The site on methylmalonyl-CoA epimerase, from an unclassified member of candidate division Zixibacteria, poses a mixed chemical problem. Nonpolar strand and loop residues lie among lysines, aspartates and amides, so a binder must cover the greasy surface while leaving polar groups either paired or in water. The binder here is a helical miniprotein of 88 residues. All structures and binding outcomes below are predictions, with no measured affinity behind them.

Target sequence: MIEKIAHIGIAVRDIEKHLSLYRDVMGMKVGERVKVPDQGVEVVFLETGDTKIELLQPLNEDANINKFLEKRGEGQHHICLEVDDIEAELRKLEENGIQLIDKKPRKGACGEMVAFLHPKSTGGVLIELEQKKK

Starting binder: GRSRAYIEATLAEYADDLDVLTENMGFPQTMDVVLNILRYIVEKEEDAEIIIAGFREVFLRKMGEGYPKVSREELEAAYDRALREARQ

Here is the predicted structure of the unmutated complex.
């Protein structure tokens, strides 16, 4: 079962420029800001109840997210969905013809079990499933 | 074994997967997914060795294009390490 949206990732060229909207105009609480070298990004979380908006900025000119920005512009990058049983969800998705990048769960950067769906089957959205911690 | 058409379609799907990964994430995270793909091939594919050999060529091409600062030697080493890990 899909439990909730864990976060929505938004690719941006400059986090501080976008905080003028989210923090200063909309009044959202700014959470953790962290560099994630493995992904080539700096991220900041914006708190929205039980979910978060994640702003992703390239760490440098060589970061691969620059390819996303060049091709598609600033905007929604990915959605992470928390699930209660990732193996059951992947089996169900595959049985229904959804293309999986990860056909089996794998360990993510923080140790959680994750899997990517291919955006071809989702209307162009990169979806990540994340196993709810017991 | 599997037909040539099945093998070619399977490798084309992995090429599409690598296009998505290289567009959206850094080399270390993409290699985590590559390891997971190799584990699946080793565990589930009837013609695993043929698919592994073909996937190596797809990997070198797509990752070389997607991560131009990673040398071909580094890509080859990363693939070989991931494959050894997948076979454990």
């Amino acid at each position: 079962m899909i439990e909730k949206i864990a976060h929505i990732g938004i690719a941006v060229r400059d986090i501080e420029k976008h905080l003028s909207l989210y923090r200063d105009v909309m009044g959202m609480k700014v959470g953790e800001r962290v560099k994630v070298p493995d992904q080539g990004v700096e991220v900041v979380f914006l708190e929205t109840g039980d979910t978060k908006i994640e702003l992703l900025q390239p760490l440098n000119e060589d970061a691969n997210i620059n390819k996303f920005l060049e091709k598609r512009g600033e905007g929604q990058h990915h959605i992470c969905l928390e699930v209660d049983d990732i193996e059951a969800e992947l089996r169900k998705l595959e049985e229904n013809g959804i293309q999986l990048i990860d056909k089996k769960p794998r360990k993510g950067a923080c140790g959680e079990m994750v899997a990517f769906l291919h955006p071809k089957s989702t209307g162009g959205v990169l979806i990540e499933l994340e196993q709810k911690k017991k | 074994g599997r037909s040539r058409a099945y093998i070619e379609a399977t490798l084309a799907e992995y090429a599409d997967d690598l296009d998505v990964l290289t567009e959206n994430m850094g080399f270390p995270q993409t290699m985590d997914v590559v390891l997971n793909i190799l584990r699946y091939i080793v565990e589930k594919e009837e013609d695993a060795e043929i698919i592994i050999a073909g996937f190596r060529e797809v990997f070198l091409r797509k990752m070389g294009e997607g991560y131009p600062k990673v040398s071909r030697e580094e890509l080859e080493a990363a693939y070989d390490r991931a494959l050894r890990e997948a076979r454990q």

At the start, binder helices 1 and 2 and their connecting loop cover target Ile101, Phe116 and the neighbouring residues. The end of helix 3 and the following loop reach target Asp62, Asn64 and Lys67. Each round mutates the parent, the best binder so far, and is compared with it.

Round 1 makes p.Glu23Trp in helix 1, and predicted binding is weaker. The glutamate forms a salt bridge with target Lys71, whereas tryptophan lies against Lys67 and Lys71. Contact with the lysine side chains apparently does not repay the lost charge pair. The parent stays.

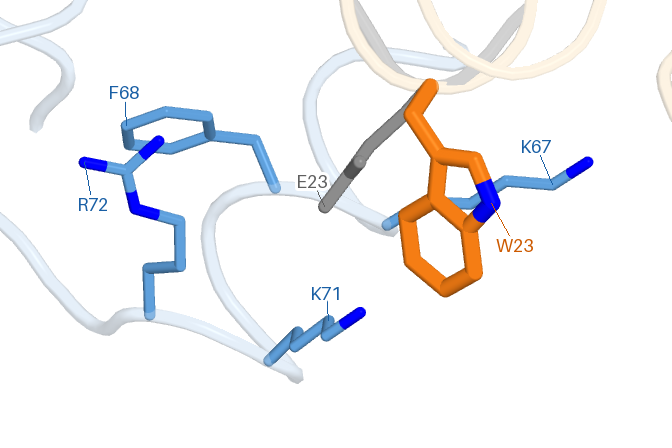
p.Glu23Trp with target Lys67, Phe68, Lys71 and Arg72; in close-ups the old side chain is gray, the new one orange and the target blue. Only one of the repeated predictions is pictured each time, with dashes for its possible hydrogen bonds; the text counts only contacts that most of the models share.

In round 2, p.Gly26Leu scores far below the parent. Gly26, in the loop after helix 1, only grazes target Asp38 and Gln39, and with leucine the model cannot place the binder reliably. A bulky hydrocarbon may be a poor fit for this polar corner.

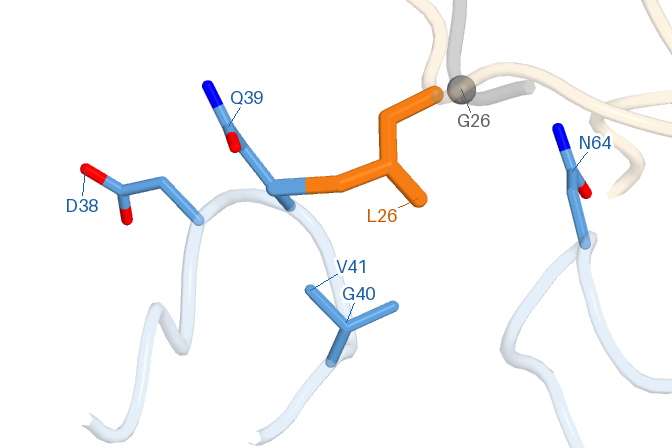
p.Gly26Leu near target Asp38, Gln39 and Asn64.

Round 3 combines p.Asp16Ser in helix 1 with p.Glu43Lys in helix 2, and the design is much less likely to bind, by the model. In the parent, Asp16 pairs with target Lys120 and Glu43 with target Lys104. The variant gives up both acids and has no dependable binding arrangement. Lost charge complementarity is a plausible cause, though the two effects cannot be separated.

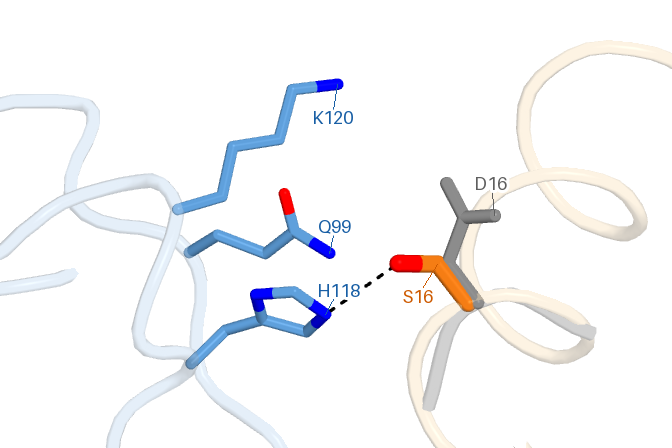
p.Asp16Ser with target Gln99, His118 and Lys120.

Round 4 tries p.Glu23Asn, which is predicted to be deleterious. The shorter, neutral amide loses the salt bridge to target Lys71 and merely brushes Asn64, Lys67 and Phe68. A large aromatic and a small amide have now both fallen short here, suggesting that the negative charge matters.

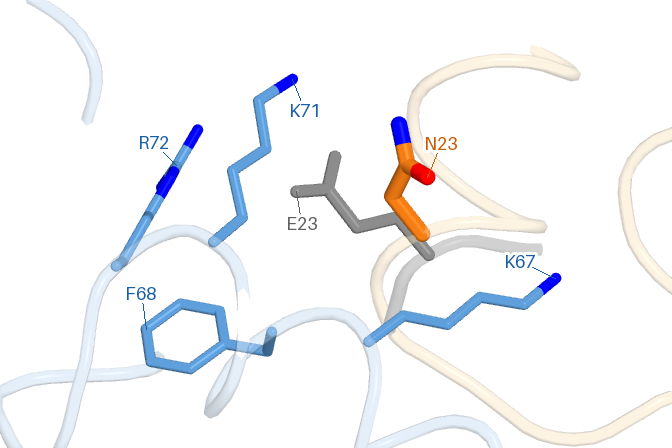
p.Glu23Asn with target Lys67, Phe68, Lys71 and Arg72.

With p.Asp16His and p.Val20Leu together in round 5, predicted binding is much weaker. Asp16 supplies the acid for target Lys120, and Val20, one helical turn along, nestles against target Ile101, His118 and Pro119. The variant's position on the target is uncertain. Histidine removes a charge and leucine may crowd a snug site, and either could be responsible.

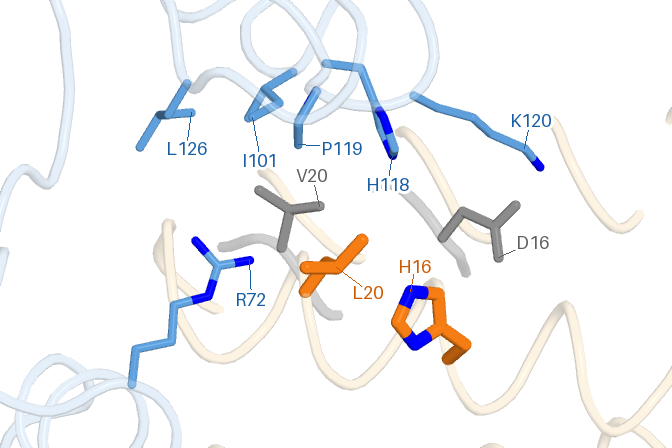
p.Val20Leu and p.Asp16His with target Ile101, His118, Pro119 and Lys120.

Round 6 introduces p.Met25Gln in the loop and scores far below the parent. Methionine rests on the ring of target Phe116, while the glutamine variant yields no trustworthy complex. The two side chains are similar in length, so the likely problem is a polar amide on a nonpolar surface.

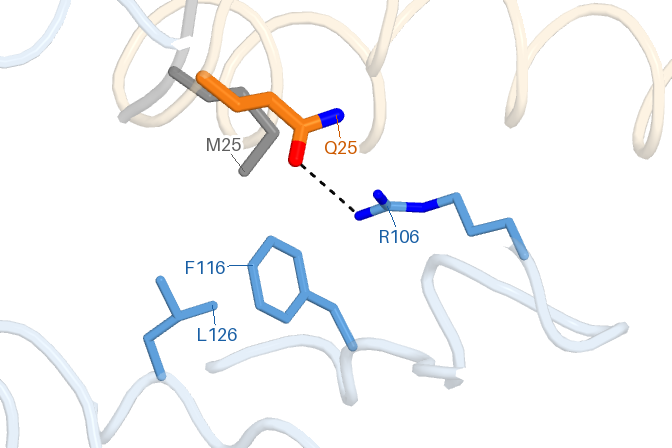
p.Met25Gln with target Arg106, Phe116 and Leu126.

At the same position, round 7 makes p.Met25Asp, predicted to be strongly deleterious. The methionine contact with target Phe116 again gives way to an unresolved interface. Aspartate is short and costly to strip of water, and both substitutions point toward a need for hydrophobic cover here.

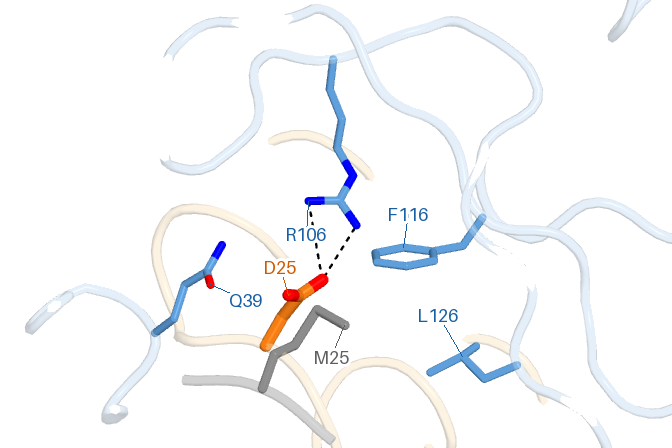
p.Met25Asp with target Gln39, Arg106, Phe116 and Leu126.

The mutation in round 8 is p.Glu43Arg, and the design is less likely to bind, by the model. Glutamate pairs with target Lys104, but arginine finds no consistent partner on the target. Reversing the charge probably turns an attraction into a repulsion.

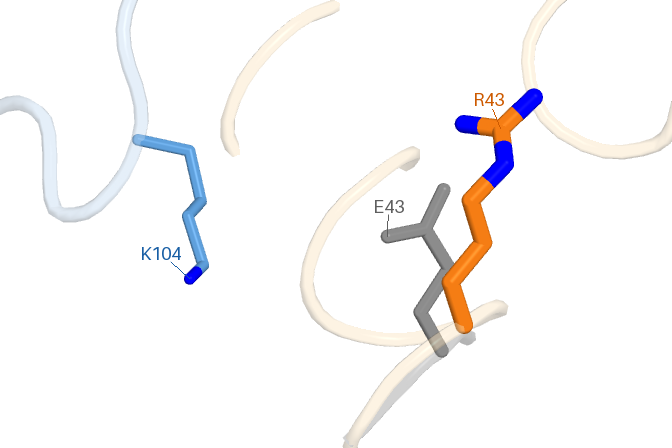
p.Glu43Arg beside target Lys104.

Round 9 pairs p.Gln29Ser with p.Ile37Tyr, both in helix 2, and predicted binding is far weaker. In the parent, Gln29 leans on target Gln39 and Ile37 just reaches target Ile101. No reliable placement emerges for the variant. Serine may be too short or tyrosine too bulky, and this round cannot tell which.

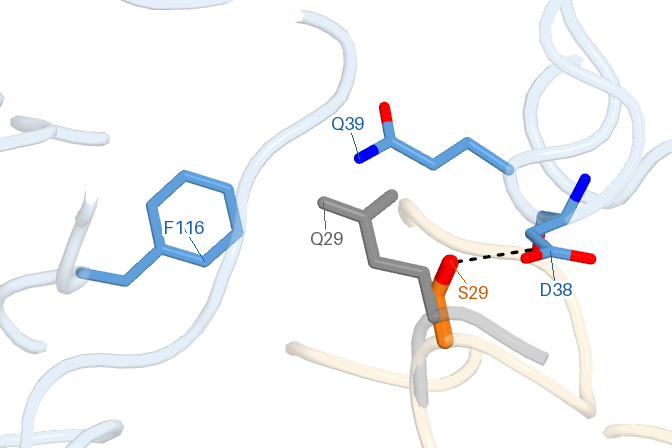
p.Gln29Ser with target Asp38, Gln39 and Phe116.

In round 10, p.Gly26Lys and p.Pro28Thr together score far below the parent. Gly26 skims target Asp38 and Gln39, and Pro28, at the start of helix 2, sits against Asp38. Although lysine might seem a natural partner for that acid, the model settles on no convincing complex. A long side chain or the loss of proline's rigidity could disturb the turn.

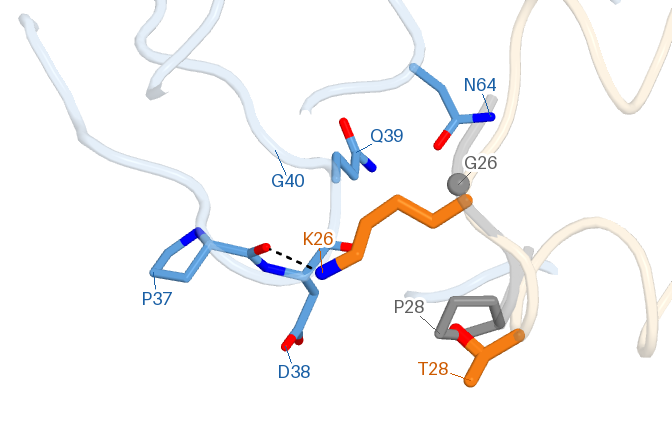
p.Gly26Lys and p.Pro28Thr near target Pro37, Asp38 and Gln39.

Round 11 makes p.Tyr40Glu in helix 2, and the design is much less likely to bind, by the model. Tyrosine lies along target Lys103. Glutamate could in principle pair with that lysine, yet the binding geometry becomes uncertain. The broad aromatic surface seems to matter more here than an opposite charge.

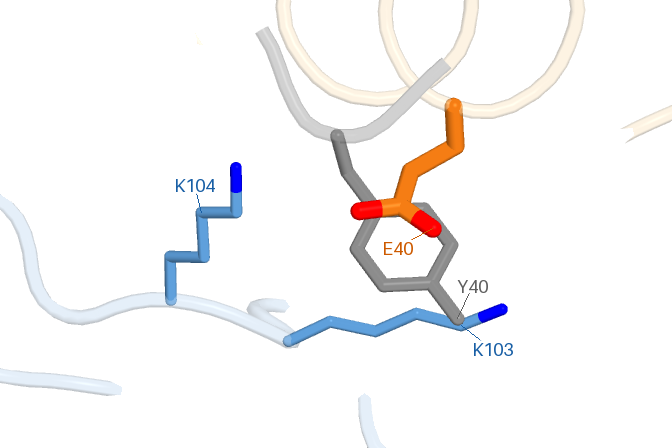
p.Tyr40Glu with target Lys103 and Lys104.

For round 12, p.Ile37Leu is predicted to be neutral. Isoleucine makes only slight contact with target Ile101, whereas leucine rests against target Lys103, and binder Asp17 gains a salt bridge to that lysine. These added contacts bring no clear advantage, so the parent keeps Ile37.

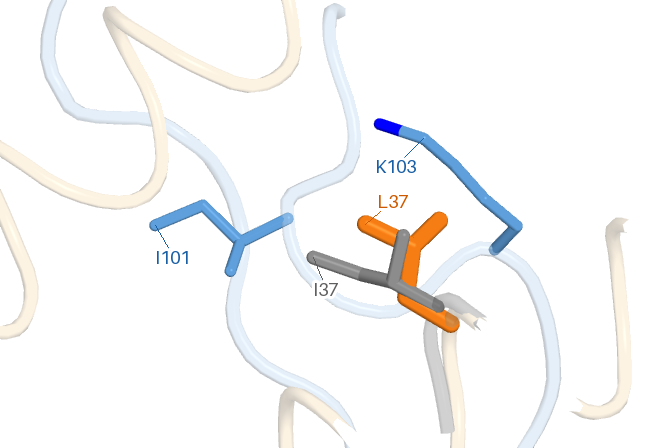
p.Ile37Leu with target Ile101 and Lys103.

Round 13 joins p.Asp16Glu to p.Val33Tyr, a pair predicted to be strongly deleterious. Asp16 bridges to target Lys120, and Val33 in helix 2 fits against target Arg106 and Phe116. The variant cannot be positioned with confidence. Since glutamate keeps the charge, crowding by tyrosine is a tempting explanation, but the longer acid is not tested alone.

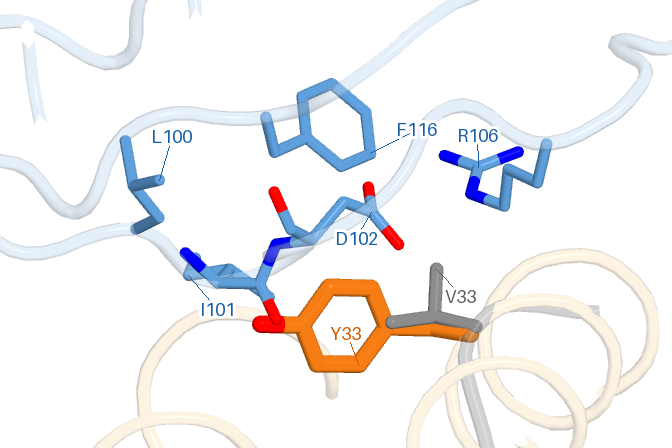
p.Val33Tyr, with the variant laid onto the parent's pose, near target Ile101, Arg106 and Phe116.

With p.Asp32Glu in round 14, predicted binding is much weaker. Asp32 in helix 2 has only a glancing contact with target Arg106, yet one extra methylene leaves the whole arrangement in doubt. The contacts do not explain so large an effect.

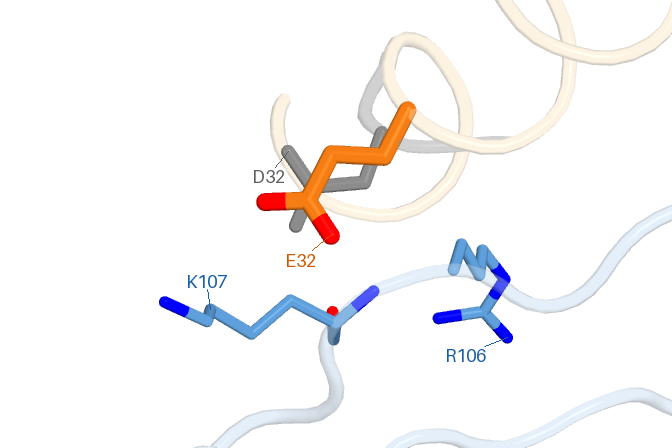
p.Asp32Glu with target Arg106 and Lys107.

Round 15 makes p.Asp17Asn in helix 1, which scores above the parent. Aspartate simply lies against target Ile101. Asparagine keeps that contact and adds hydrogen bonds to Gln99 and the backbone of Leu100. An amide can donate hydrogen bonds and is easier to bury than a carboxylate, which probably suits this spot. The gain comes even though binder Asn24 loses contact with target Leu126, and binder Val33 with target Phe116. The Asn17 design becomes the parent.

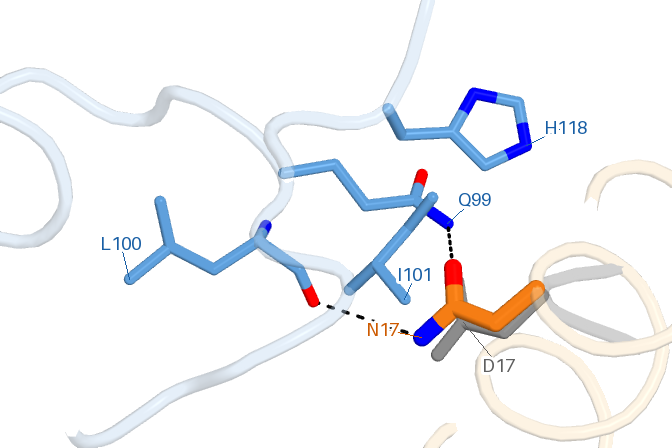
p.Asp17Asn with target Gln99, Leu100, Ile101 and His118.

In round 16, p.Gly26Ser and p.Ile37Met make the design more likely to bind, by the model. Where glycine hardly meets the target, serine hydrogen-bonds to the backbone of Asp38 and sits against Gln39. Methionine, like isoleucine, only grazes target Ile101. Elsewhere, binder Asp16 gains a hydrogen bond to target Gln99, the two contacts lost in round 15 return, and binder Pro28 leaves target Asp38. A small hydroxyl may fit where leucine and lysine seem too large, but neither mutation is isolated, so the credit stays with the pair. Both are carried forward.

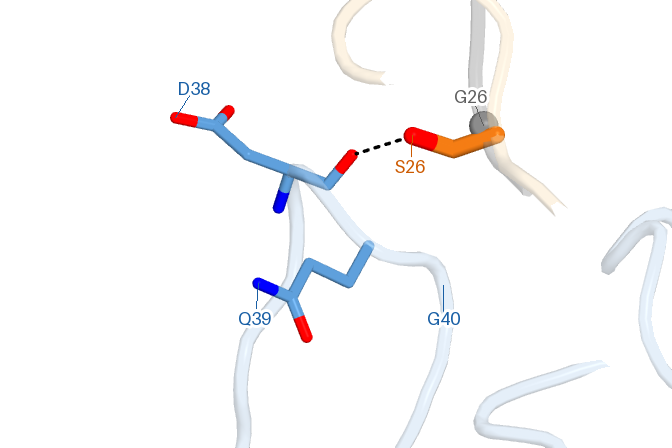
p.Gly26Ser with target Asp38, Gln39 and Gly40.

Round 17 tries p.Asn24Ser at the end of helix 1, and predicted binding is stronger. Asparagine hydrogen-bonds to target His77 and touches Leu126. Serine keeps a hydrogen bond to His77, fits against His77 and Ile65, and forms a main-chain hydrogen bond with Ile65. Its binder neighbour Glu23 now rests on target Phe68, bonds to it backbone to backbone, and forms a salt bridge with Arg72. The smaller side chain appears to let the helix end seat more closely. Ser24 joins the parent.

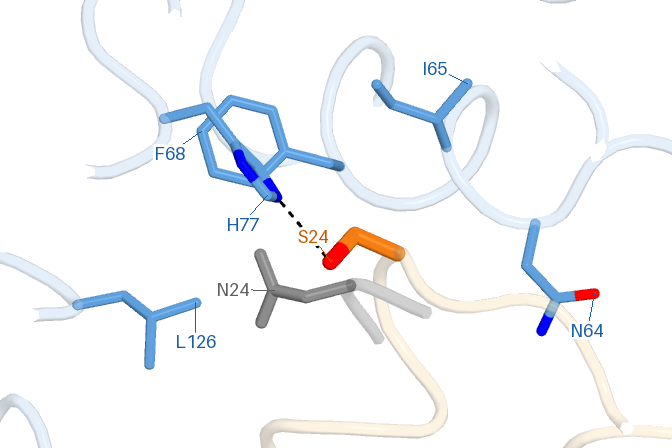
p.Asn24Ser with target Ile65, Phe68, His77 and Leu126.

Round 18 combines p.Glu13Leu in helix 1 with p.Asn36His in helix 2 and scores far below the parent. Leucine retains Glu13's contact with target Gln99 but loses its salt bridge to Lys103. Histidine still touches target Arg106 but lacks Asn36's hydrogen bonds to Asp102 and the Lys104 backbone. Binder Asp16 also loses its hydrogen bonds to target Gln99 and His118 and its close fit against His118, gaining only a backbone hydrogen bond to that histidine. The thinner polar network probably explains the drop, though each mutation's share is unknown.

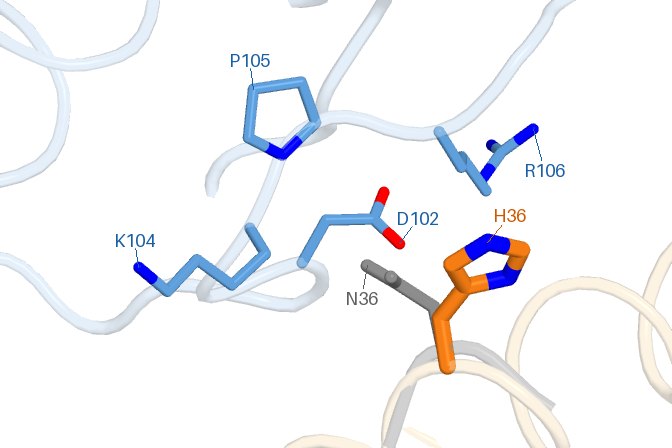
p.Asn36His with target Asp102, Lys104, Pro105 and Arg106.

The best design overall is the parent from round 17, carrying p.Asp17Asn, p.Asn24Ser, p.Gly26Ser and p.Ile37Met. It scores far above the starting binder, and its interface is modelled with confidence.

Final binder: GRSRAYIEATLAEYADNLDVLTESMSFPQTMDVVLNMLRYIVEKEEDAEIIIAGFREVFLRKMGEGYPKVSREELEAAYDRALREARQ

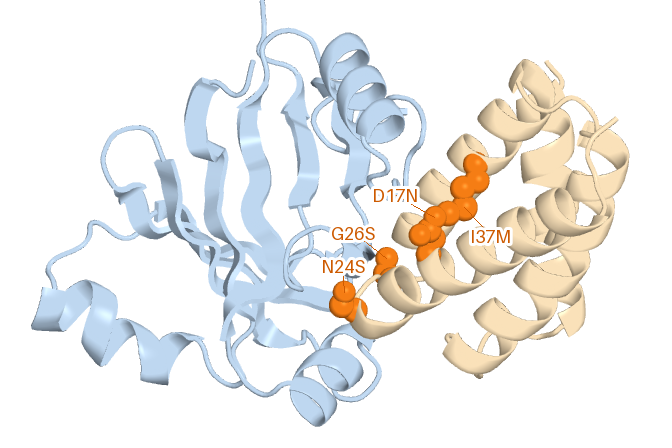
The whole final complex, with the target pale blue, the binder pale orange and side chains that differ from the start as orange spheres.

For this target, the predictions favor a nonpolar centre surrounded by closely fitted polar groups. Binder Val20, Leu21, Met25 and Val33 cover target Ile101 and Phe116, with direct support for keeping position 25 hydrophobic. Position 40 prefers its aromatic ring against target Lys103 to an acid. Acids are favored at binder position 23, facing target Lys71 or Arg72, and at 43, facing Lys104. Binder Glu13, Asp16 and Asn36 also make well-matched polar contacts, though they are changed only in pairs.

The predicted gains come with small, neutral hydrogen-bonding residues: asparagine at binder position 17 for target Gln99 and Leu100, serine at 24 for target Ile65 and His77, and, alongside Met37, serine at 26 for the target Asp38 backbone. Position 37 appears to tolerate several aliphatic side chains. The predictions argue against bulk at 26, polar residues at 25, positive charge at 43 and lengthening Asp32, and they give reason for caution about enlarging Val20 or Val33.